# Fitting a minibinder to an arginine-rich surface of an acyl-CoA thioesterase

An arginine poses two problems for a binder: its charged tip needs water or a polar partner, while its hydrocarbon stem can lie against nonpolar groups. The site considered here, on an acyl-CoA thioesterase from an Actinomycetota bacterium, mixes arginines with small nonpolar residues across strands and loops. A 63-residue minibinder had to accommodate both kinds of chemistry. All structures and binding outcomes below were predicted by computation, and none came from an assay.

Target sequence: MVVVPVYRRFSDLDPLGHVNNVVYHDYLQEARVVQMNDIGSIVNAEFAQIVVKQEIHHIKPLSYSREPIMIEVSLTSLTRATYTLAYRVFDETGELVAEATSQLAVVDPSSGRPIRIPEVIAERLKGPA

Starting binder sequence: GYVEFYSKRGRLLFRAPAEPEDPMEWYIDFLPSPPEEVEKLSDEEFDEAIAAAWDNAMRKLAQ

Predicted complex (target, then binder):
Amino acid sequence: MVVVPVYRRFSDLDPLGHVNNVVYHDYLQEARVVQMNDIGSIVNAEFAQIVVKQEIHHIKPLSYSREPIMIEVSLTSLTRATYTLAYRVFDETGELVAEATSQLAVVDPSSGRPIRIPEVIAERLKGPA
Amino acid sequence: GYVEFYSKRGRLLFRAPAEPEDPMEWYIDFLPSPPEEVEKLSDEEFDEAIAAAWDNAMRKLAQ
Repeated sequence: MVVVPVYRRFSDLDPLGHVNNVVYHDYLQEARVVQMNDIGSIVNAEFAQIVVKQEIHHIKPLSYSREPIMIEVSLTSLTRATYTLAYRVFDETGELVAEATSQLAVVDPSSGRPIRIPEVIAERLKGPA
Repeated sequence: GYVEFYSKRGRLLFRAPAEPEDPMEWYIDFLPSPPEEVEKLSDEEFDEAIAAAWDNAMRKLAQ
């Protein structure tokens, strides 16, 4: 499990003063980048990760604060084809505001075709033994 | 019904619904949670299954 601080922007708010639901997808993406813990490897990698399915369950509205939200990211499933991440999103007071899941595949960037998950990616997802 | 995908040597790679509501269901629903037979595939056979599921889904989306 990795815990990632993510900062809200004022422009993330809807007219009711709450973070727009679509913006949560951006927060989850930021958390995934940090979870891989090597932005250079991700962008310069021989492999690309794509989201094939993502679900978000909104529990409480999230308002603006300069304090970061905290996103817990956990690996819940790993097969030879895809992996699944679970997220718990906490506001600045430590209250749970959302839960989510992402299912991702690995593609060859030159062809855009999915491949078996490379061992280097699988080991990073599992973390230290 | 179902459609079945086979390797060049006749081994069953996986089964999928013949008419899914979402063509990505062939990829999402079967590969991430494959049947026991799919789990027994060699890495090479698994690569064939990935390609078959993806190609089939892409063909449907292009219609």

In the starting model, the binder's first helix laid Tyr27, Ile28, Leu31 and Pro32 across the target's Val52, Ala81, Thr82, Ala105 and Pro114. In the following loop, Glu39 and Leu41 made backbone hydrogen bonds to target Arg80. The second helix offered Asp43, Asp47 and Asp55 as salt-bridge partners for the target's Arg80, Arg113 and Arg116, with Phe46, Ile50 and Trp54 supplying nonpolar contact.

Each round made substitutions in the baseline, meaning the best design up to that point, and was judged against it.

## Round 1: E39P

Relative to the starting design, E39P was predicted to bind better. Glu39, in the binder's loop, had hydrogen-bonded to target Arg80 through its backbone, whereas Pro39 kept no consistent contact with the target. The contacts therefore did not explain the gain, although proline restricts backbone motion and may have steadied the loop. E39P entered the baseline.

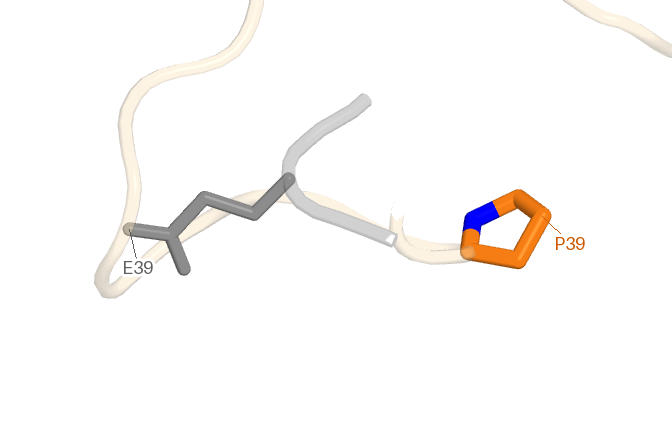
E39P, with the old side chain in gray and the new one in orange; target residues, blue in these close-ups, are too distant to appear here. These views use one predicted model apiece and draw its polar contacts as dashes; the text goes by what most predictions agree on, which may be fewer bonds.

## Round 2: D43S+D55M

Given D43S+D55M, the binder was expected to bind much worse. In its second helix, Asp43 had formed salt bridges with target Arg80 and Arg116, and Asp55 with Arg113. The variant could not be placed reliably on the target. Removing negative charge opposite these arginines was a plausible cause, but the blame could not be divided between the substitutions. Both were discarded.

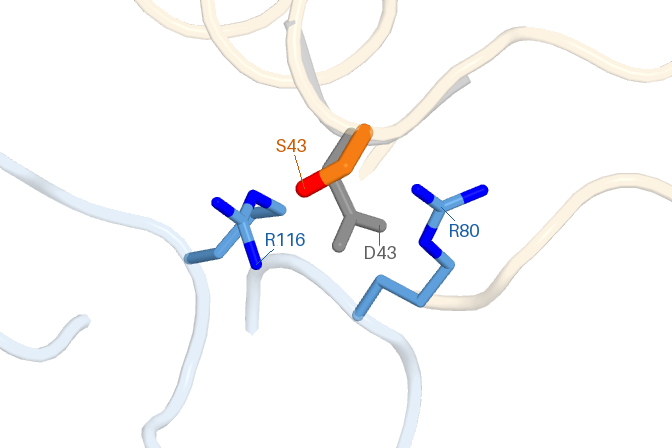
D43S shown with target Arg80 and Arg116.

## Round 3: P32I

The effect of P32I was to raise predicted affinity. In the baseline, Pro32 of the first helix had no steady target contact, while Ile32 nestled against the strand residues Val52, Lys53 and Gln103. Its branched hydrocarbon probably suited both the valine and the nonpolar stems of the other two.

The binder also shifted. Its Pro39 gained a backbone hydrogen bond to target Arg80 and its Trp54 settled against Arg113, while Tyr27 left the target's Thr82, Ile28 left Lys53 and Ile50 left Pro114. P32I was carried forward.

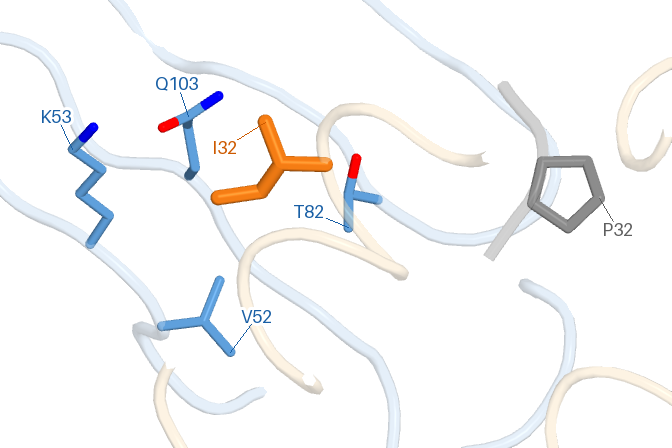
P32I shown with target Val52, Lys53, Thr82 and Gln103.

## Round 4: L31A

Modeling suggested that, upon L31A, the binder lost a great deal of affinity. Leu31, in the first helix, had only grazed target Ala81, Thr82 and Ala105, and Ala31 similarly grazed Thr79, Ala81 and Thr82. However, the neighboring Ile32 lost its hold on target Val52 and Lys53. Leucine's bulk may have supported the helix in a useful position, a role that its light direct contacts would conceal. Leu31 stayed.

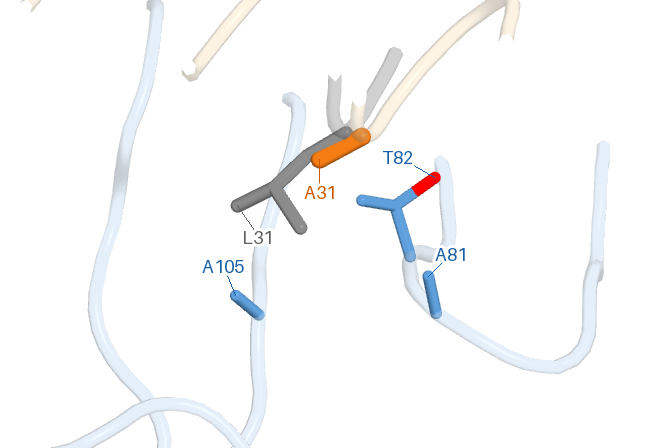
L31A shown with target Ala81, Thr82 and Ala105.

## Round 5: F46W

Following F46W, the binder was predicted to bind far more weakly. Phe46, in the second helix, had rested against Arg80, Ala81 and Arg116 in the target's loops. With tryptophan, the model found no dependable binding arrangement. The larger double ring may not have fitted the space between the arginines, and the baseline kept Phe46.

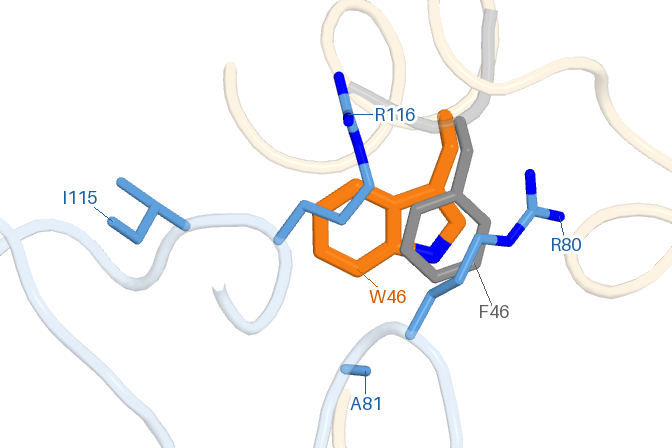
F46W shown with target Arg80, Ala81, Ile115 and Arg116.

## Round 6: I32S

Compared with the baseline, I32S was predicted to bind worse. Where the binder's Ile32 had pressed against target Val52, Lys53 and Gln103, serine only brushed the last two. A short, polar side chain apparently could not cover this patch, which supported the interpretation of round 3. Ile32 was retained.

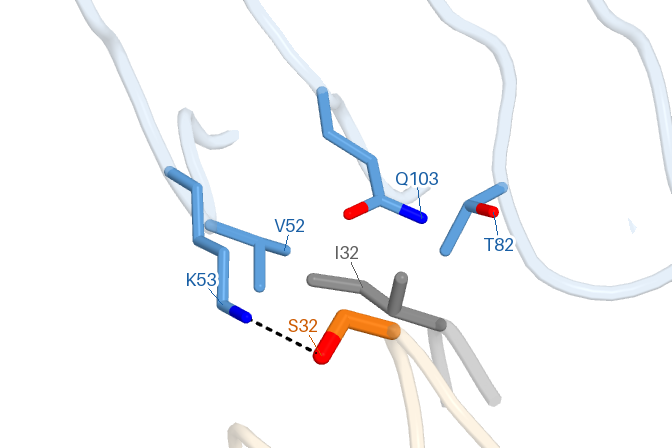
I32S shown with target Val52, Lys53, Thr82 and Gln103.

## Round 7: F46Y

With F46Y, the binder was likely to bind worse, according to the model. Tyr46 preserved phenylalanine's contacts with target Arg80 and Ala81 and added a hydrogen bond to the Ala81 backbone, but it no longer lay against Arg116. Elsewhere in the binder, Val38 gained a backbone hydrogen bond to Arg80, and Ile32 lost contact with target Val52.

The new hydrogen bonds seemingly did not repay the lost packing. A polar group gives up water on entering an interface, so its hydrogen bond is not pure profit. F46Y was set aside.

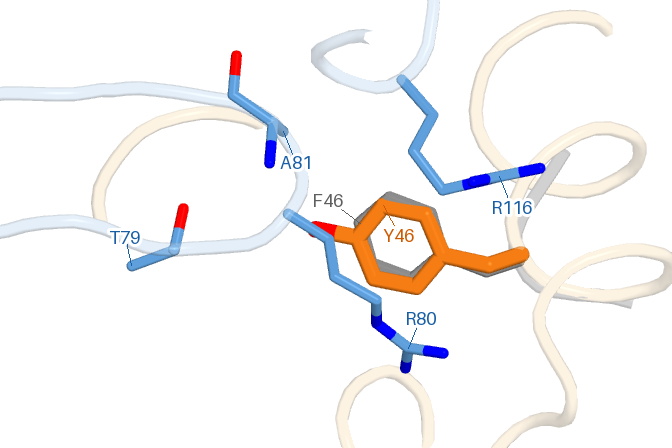
F46Y shown with target Thr79, Arg80, Ala81 and Arg116.

## Round 8: F46H

What F46H did was lower predicted affinity sharply. The binder's Phe46 had fitted against target Arg80, Ala81 and Arg116, but the histidine variant's placement was too uncertain to read contacts from. Histidine is smaller and more polar, so an aromatic ring alone did not appear sufficient here. The baseline was unchanged.

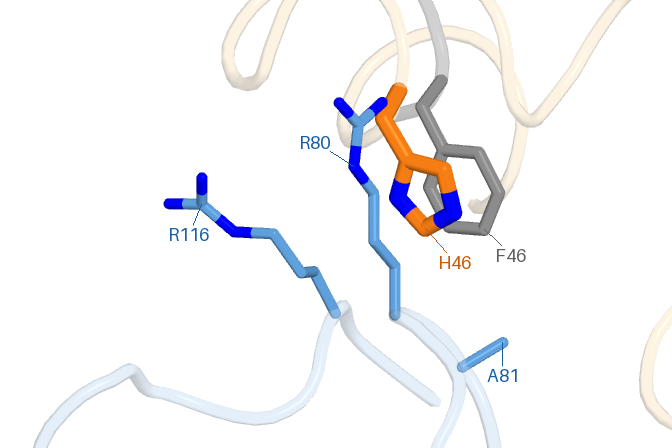
F46H shown with target Arg80, Ala81 and Arg116.

## Round 9: I32N+S42D

Modeling indicated that I32N+S42D cost the binder affinity. Asn32 hydrogen-bonded to target Gln103, replacing isoleucine's broader contact with Val52, Lys53 and Gln103. In the binder's loop, Asp42 merely skimmed target Arg80, as Ser42 had. The binder's Leu31 gained contact with target Thr82, while Pro39 lost its backbone hydrogen bond to Arg80.

Reduced nonpolar coverage at position 32 would agree with round 6, although S42D could also have contributed. Neither substitution was kept.

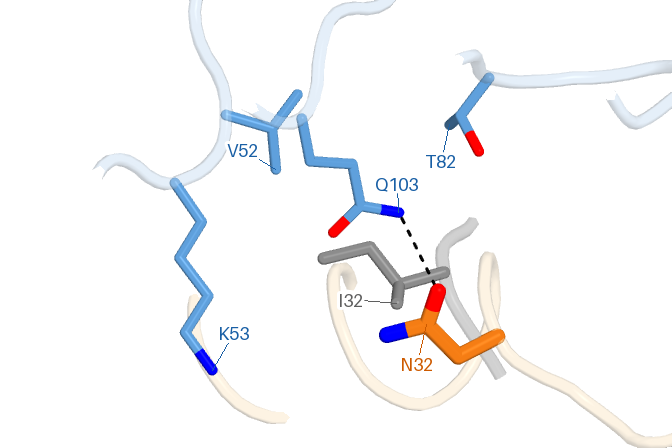
I32N shown with target Val52, Lys53, Thr82 and Gln103.

## Round 10: V38D

After V38D, the modeled binder bound more weakly. Val38, in the loop, had lain at the fringe of target Arg80, and Asp38 made no lasting contact with the target. The binder's Pro39 lost its backbone hydrogen bond to Arg80, though Ile50 regained target Pro114. Placing an acid near an arginine thus produced no salt bridge and may instead have disturbed the loop. Val38 remained.

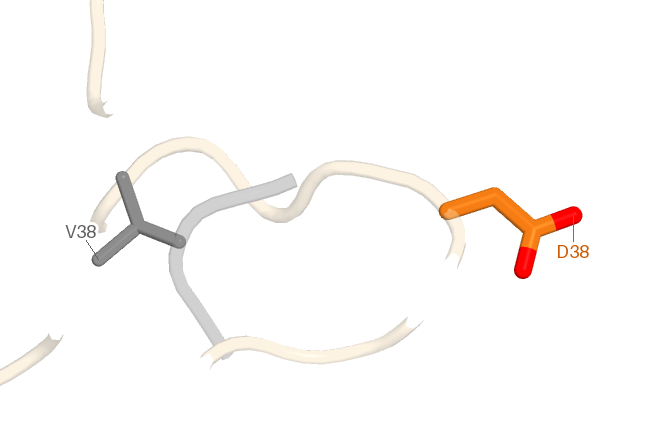
V38D, with no target residue near enough to be drawn.

## Round 11: F46A

Against the baseline, F46A was predicted to bind much worse. Once the binder's Phe46 was cut back to a methyl group, the model no longer settled on a credible complex. Alanine was presumably too short to fill the space beside target Arg80, Ala81 and Arg116, so being nonpolar was not enough either. F46A was dropped.

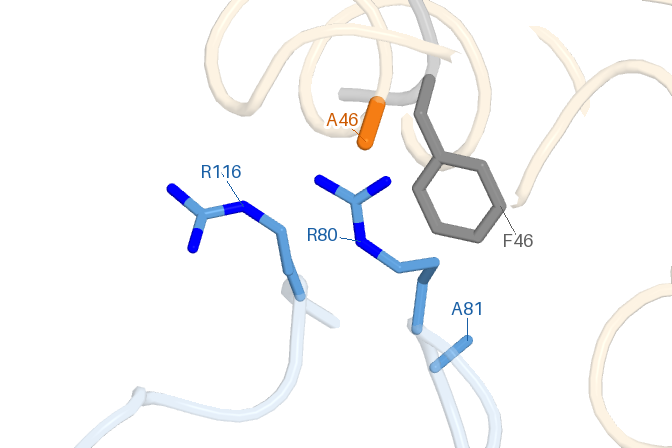
F46A shown with target Arg80, Ala81 and Arg116.

## Round 12: Y27F+I28V

When given Y27F+I28V, the binder was expected to bind better. Both first-helix positions kept their target partners, with Phe27 against Pro114 and Val28 against Val52. The binder's Leu31 and Ile50 now also reached Pro114, while Ile50 let go of target Ile115.

Trimming a hydroxyl and a methyl-sized group may have allowed a closer fit around Pro114, but neither substitution was tested alone. Both joined the baseline.

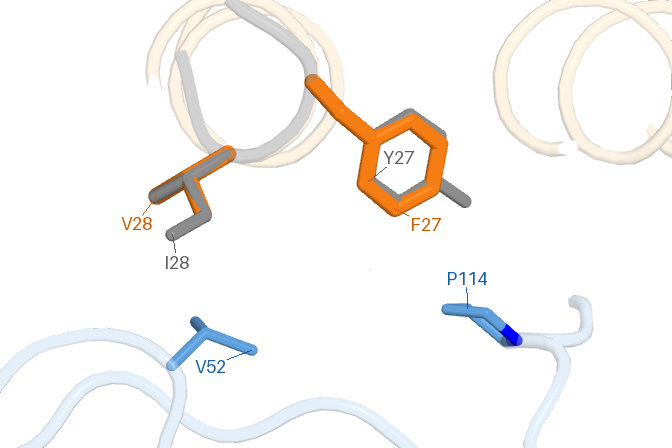
Y27F+I28V shown with target Val52 and Pro114.

## Round 13: L41W+D43Y

The consequence of L41W+D43Y was a steep fall in predicted affinity. In the baseline, the backbone of loop residue Leu41 had hydrogen-bonded to target Arg80, and Asp43 had paired with Arg80 and Arg116. The variant yielded no trustworthy bound structure. Two bulky rings might have crowded these arginines, and a negative charge was lost too, but the effects could not be separated. The pair was rejected.

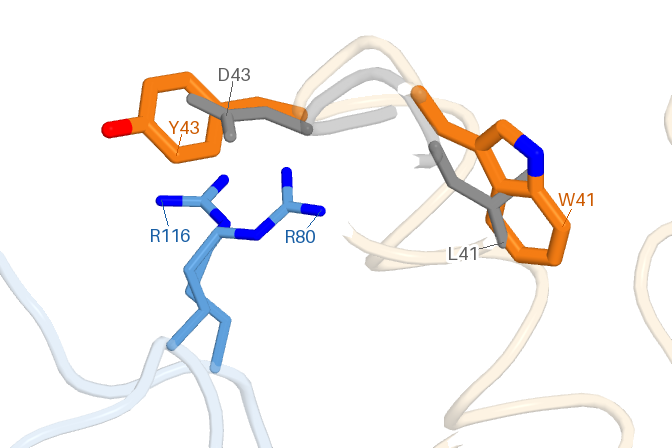
L41W+D43Y shown with target Arg80 and Arg116.

## Round 14: F27H

Modeling suggested that F27H left the binder with far less affinity. His27 still sat against target Pro114, as Phe27 had, so the contacts alone did not account for the drop. Tyrosine and phenylalanine both present a benzene ring to proline, and histidine's smaller, more polar ring was perhaps a poor replacement. Phe27 stayed.

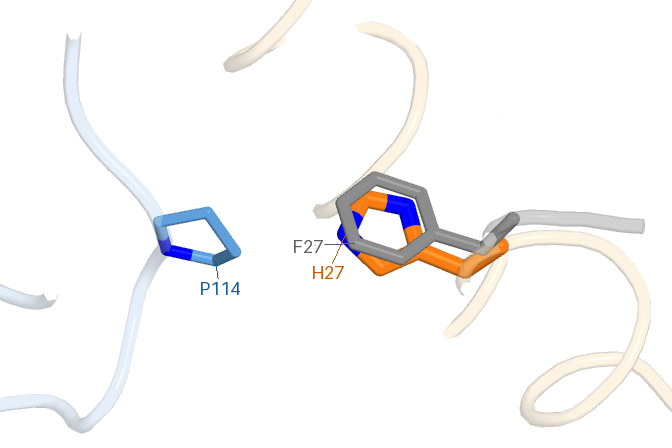
F27H shown with target Pro114.

## Round 15: D43N+F46L

Following D43N+F46L, the binder was predicted to bind more strongly. Asn43 gave up aspartate's salt bridges but hydrogen-bonded to target Arg80 and still leaned on Arg116. Leu46 stayed against both arginines while losing Ala81. The binder's Ile50 recovered target Ile115, and its Leu31 lost Pro114.

Leucine plausibly supplied enough hydrocarbon for the arginine stems while asparagine served a charged tip. Neither could be credited alone, but in this combination the design needed neither a charge at 43 nor a ring at 46. Both were carried forward.

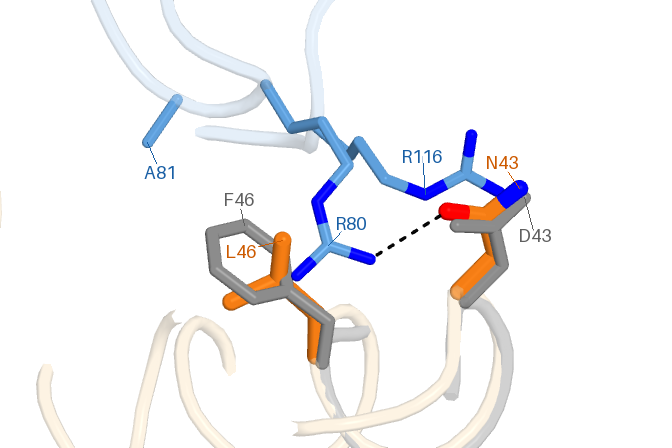
D43N+F46L shown with target Arg80, Ala81 and Arg116.

## Round 16: L46N

Relative to the baseline, L46N was predicted to bind far worse. The binder's Leu46 had lain against target Arg80 and Arg116, and with asparagine no convincing placement emerged. The two side chains are similar in size, which pointed to polarity as the problem. Leu46 was retained.

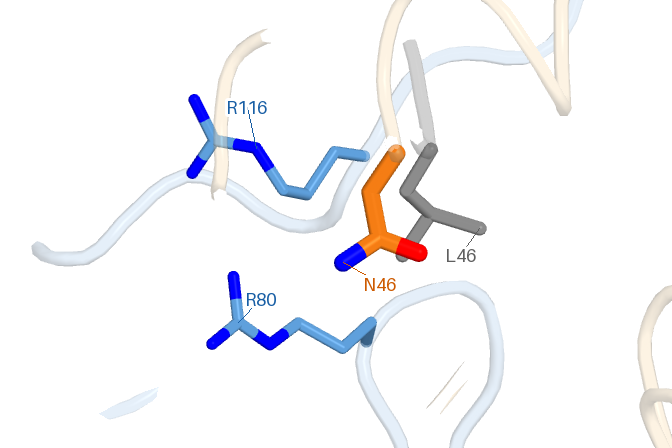
L46N shown with target Arg80 and Arg116.

## The resulting design and what the target favors

The best design came from round 15 and carried Y27F+I28V+P32I+E39P+D43N+F46L. It was predicted to bind far better than the starting design, and its interface was modeled with confidence.

Final binder sequence: GYVEFYSKRGRLLFRAPAEPEDPMEWFVDFLISPPEEVPKLSNEELDEAIAAAWDNAMRKLAQ

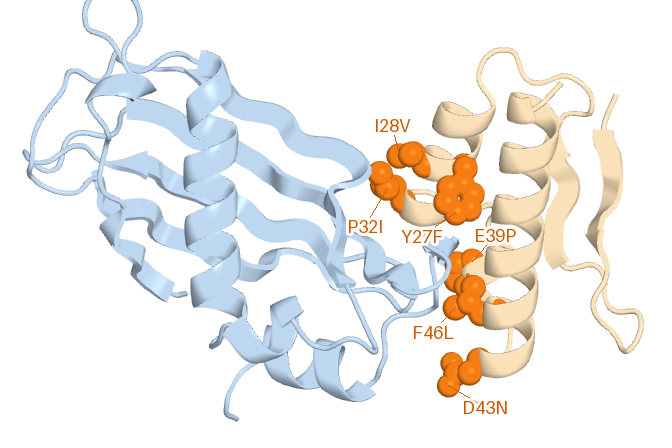
The final complex, with the target in pale blue, the binder in pale orange and the side chains that differ from the start as orange spheres.

Along the binder's first helix, the predictions favored nonpolar coverage: Phe27 on target Pro114, Val28 on Val52, and Ile32 across Val52, Lys53 and Gln103, with leucine kept at 31. In the loop, they favored Pro39 and retention of Val38, with the backbones of Pro39 and Leu41 engaging target Arg80.

In the second helix, the predictions favored a medium-sized hydrophobic side chain at 46, leucine or phenylalanine, against target Arg80 and Arg116. Beside it, a compact hydrogen-bond acceptor at 43, asparagine or aspartate, met Arg80. The binder's Ile50 and Trp54 covered the target's stretch from Arg113 to Arg116, while Asp47 and Asp55 paired with Arg116 and Arg113, respectively, though none of these four was varied alone.

The models argued against histidine at 27, alanine at 31, small polar residues at 32, aspartate at 38, and tiny, oversized or polar side chains at 46. They also disfavored removing the acids at 43 and 55 together, or placing large rings at both 41 and 43. Overall, they favored well-fitted hydrocarbon against the target's nonpolar patches and arginine stems, with polar partners positioned at the charged tips.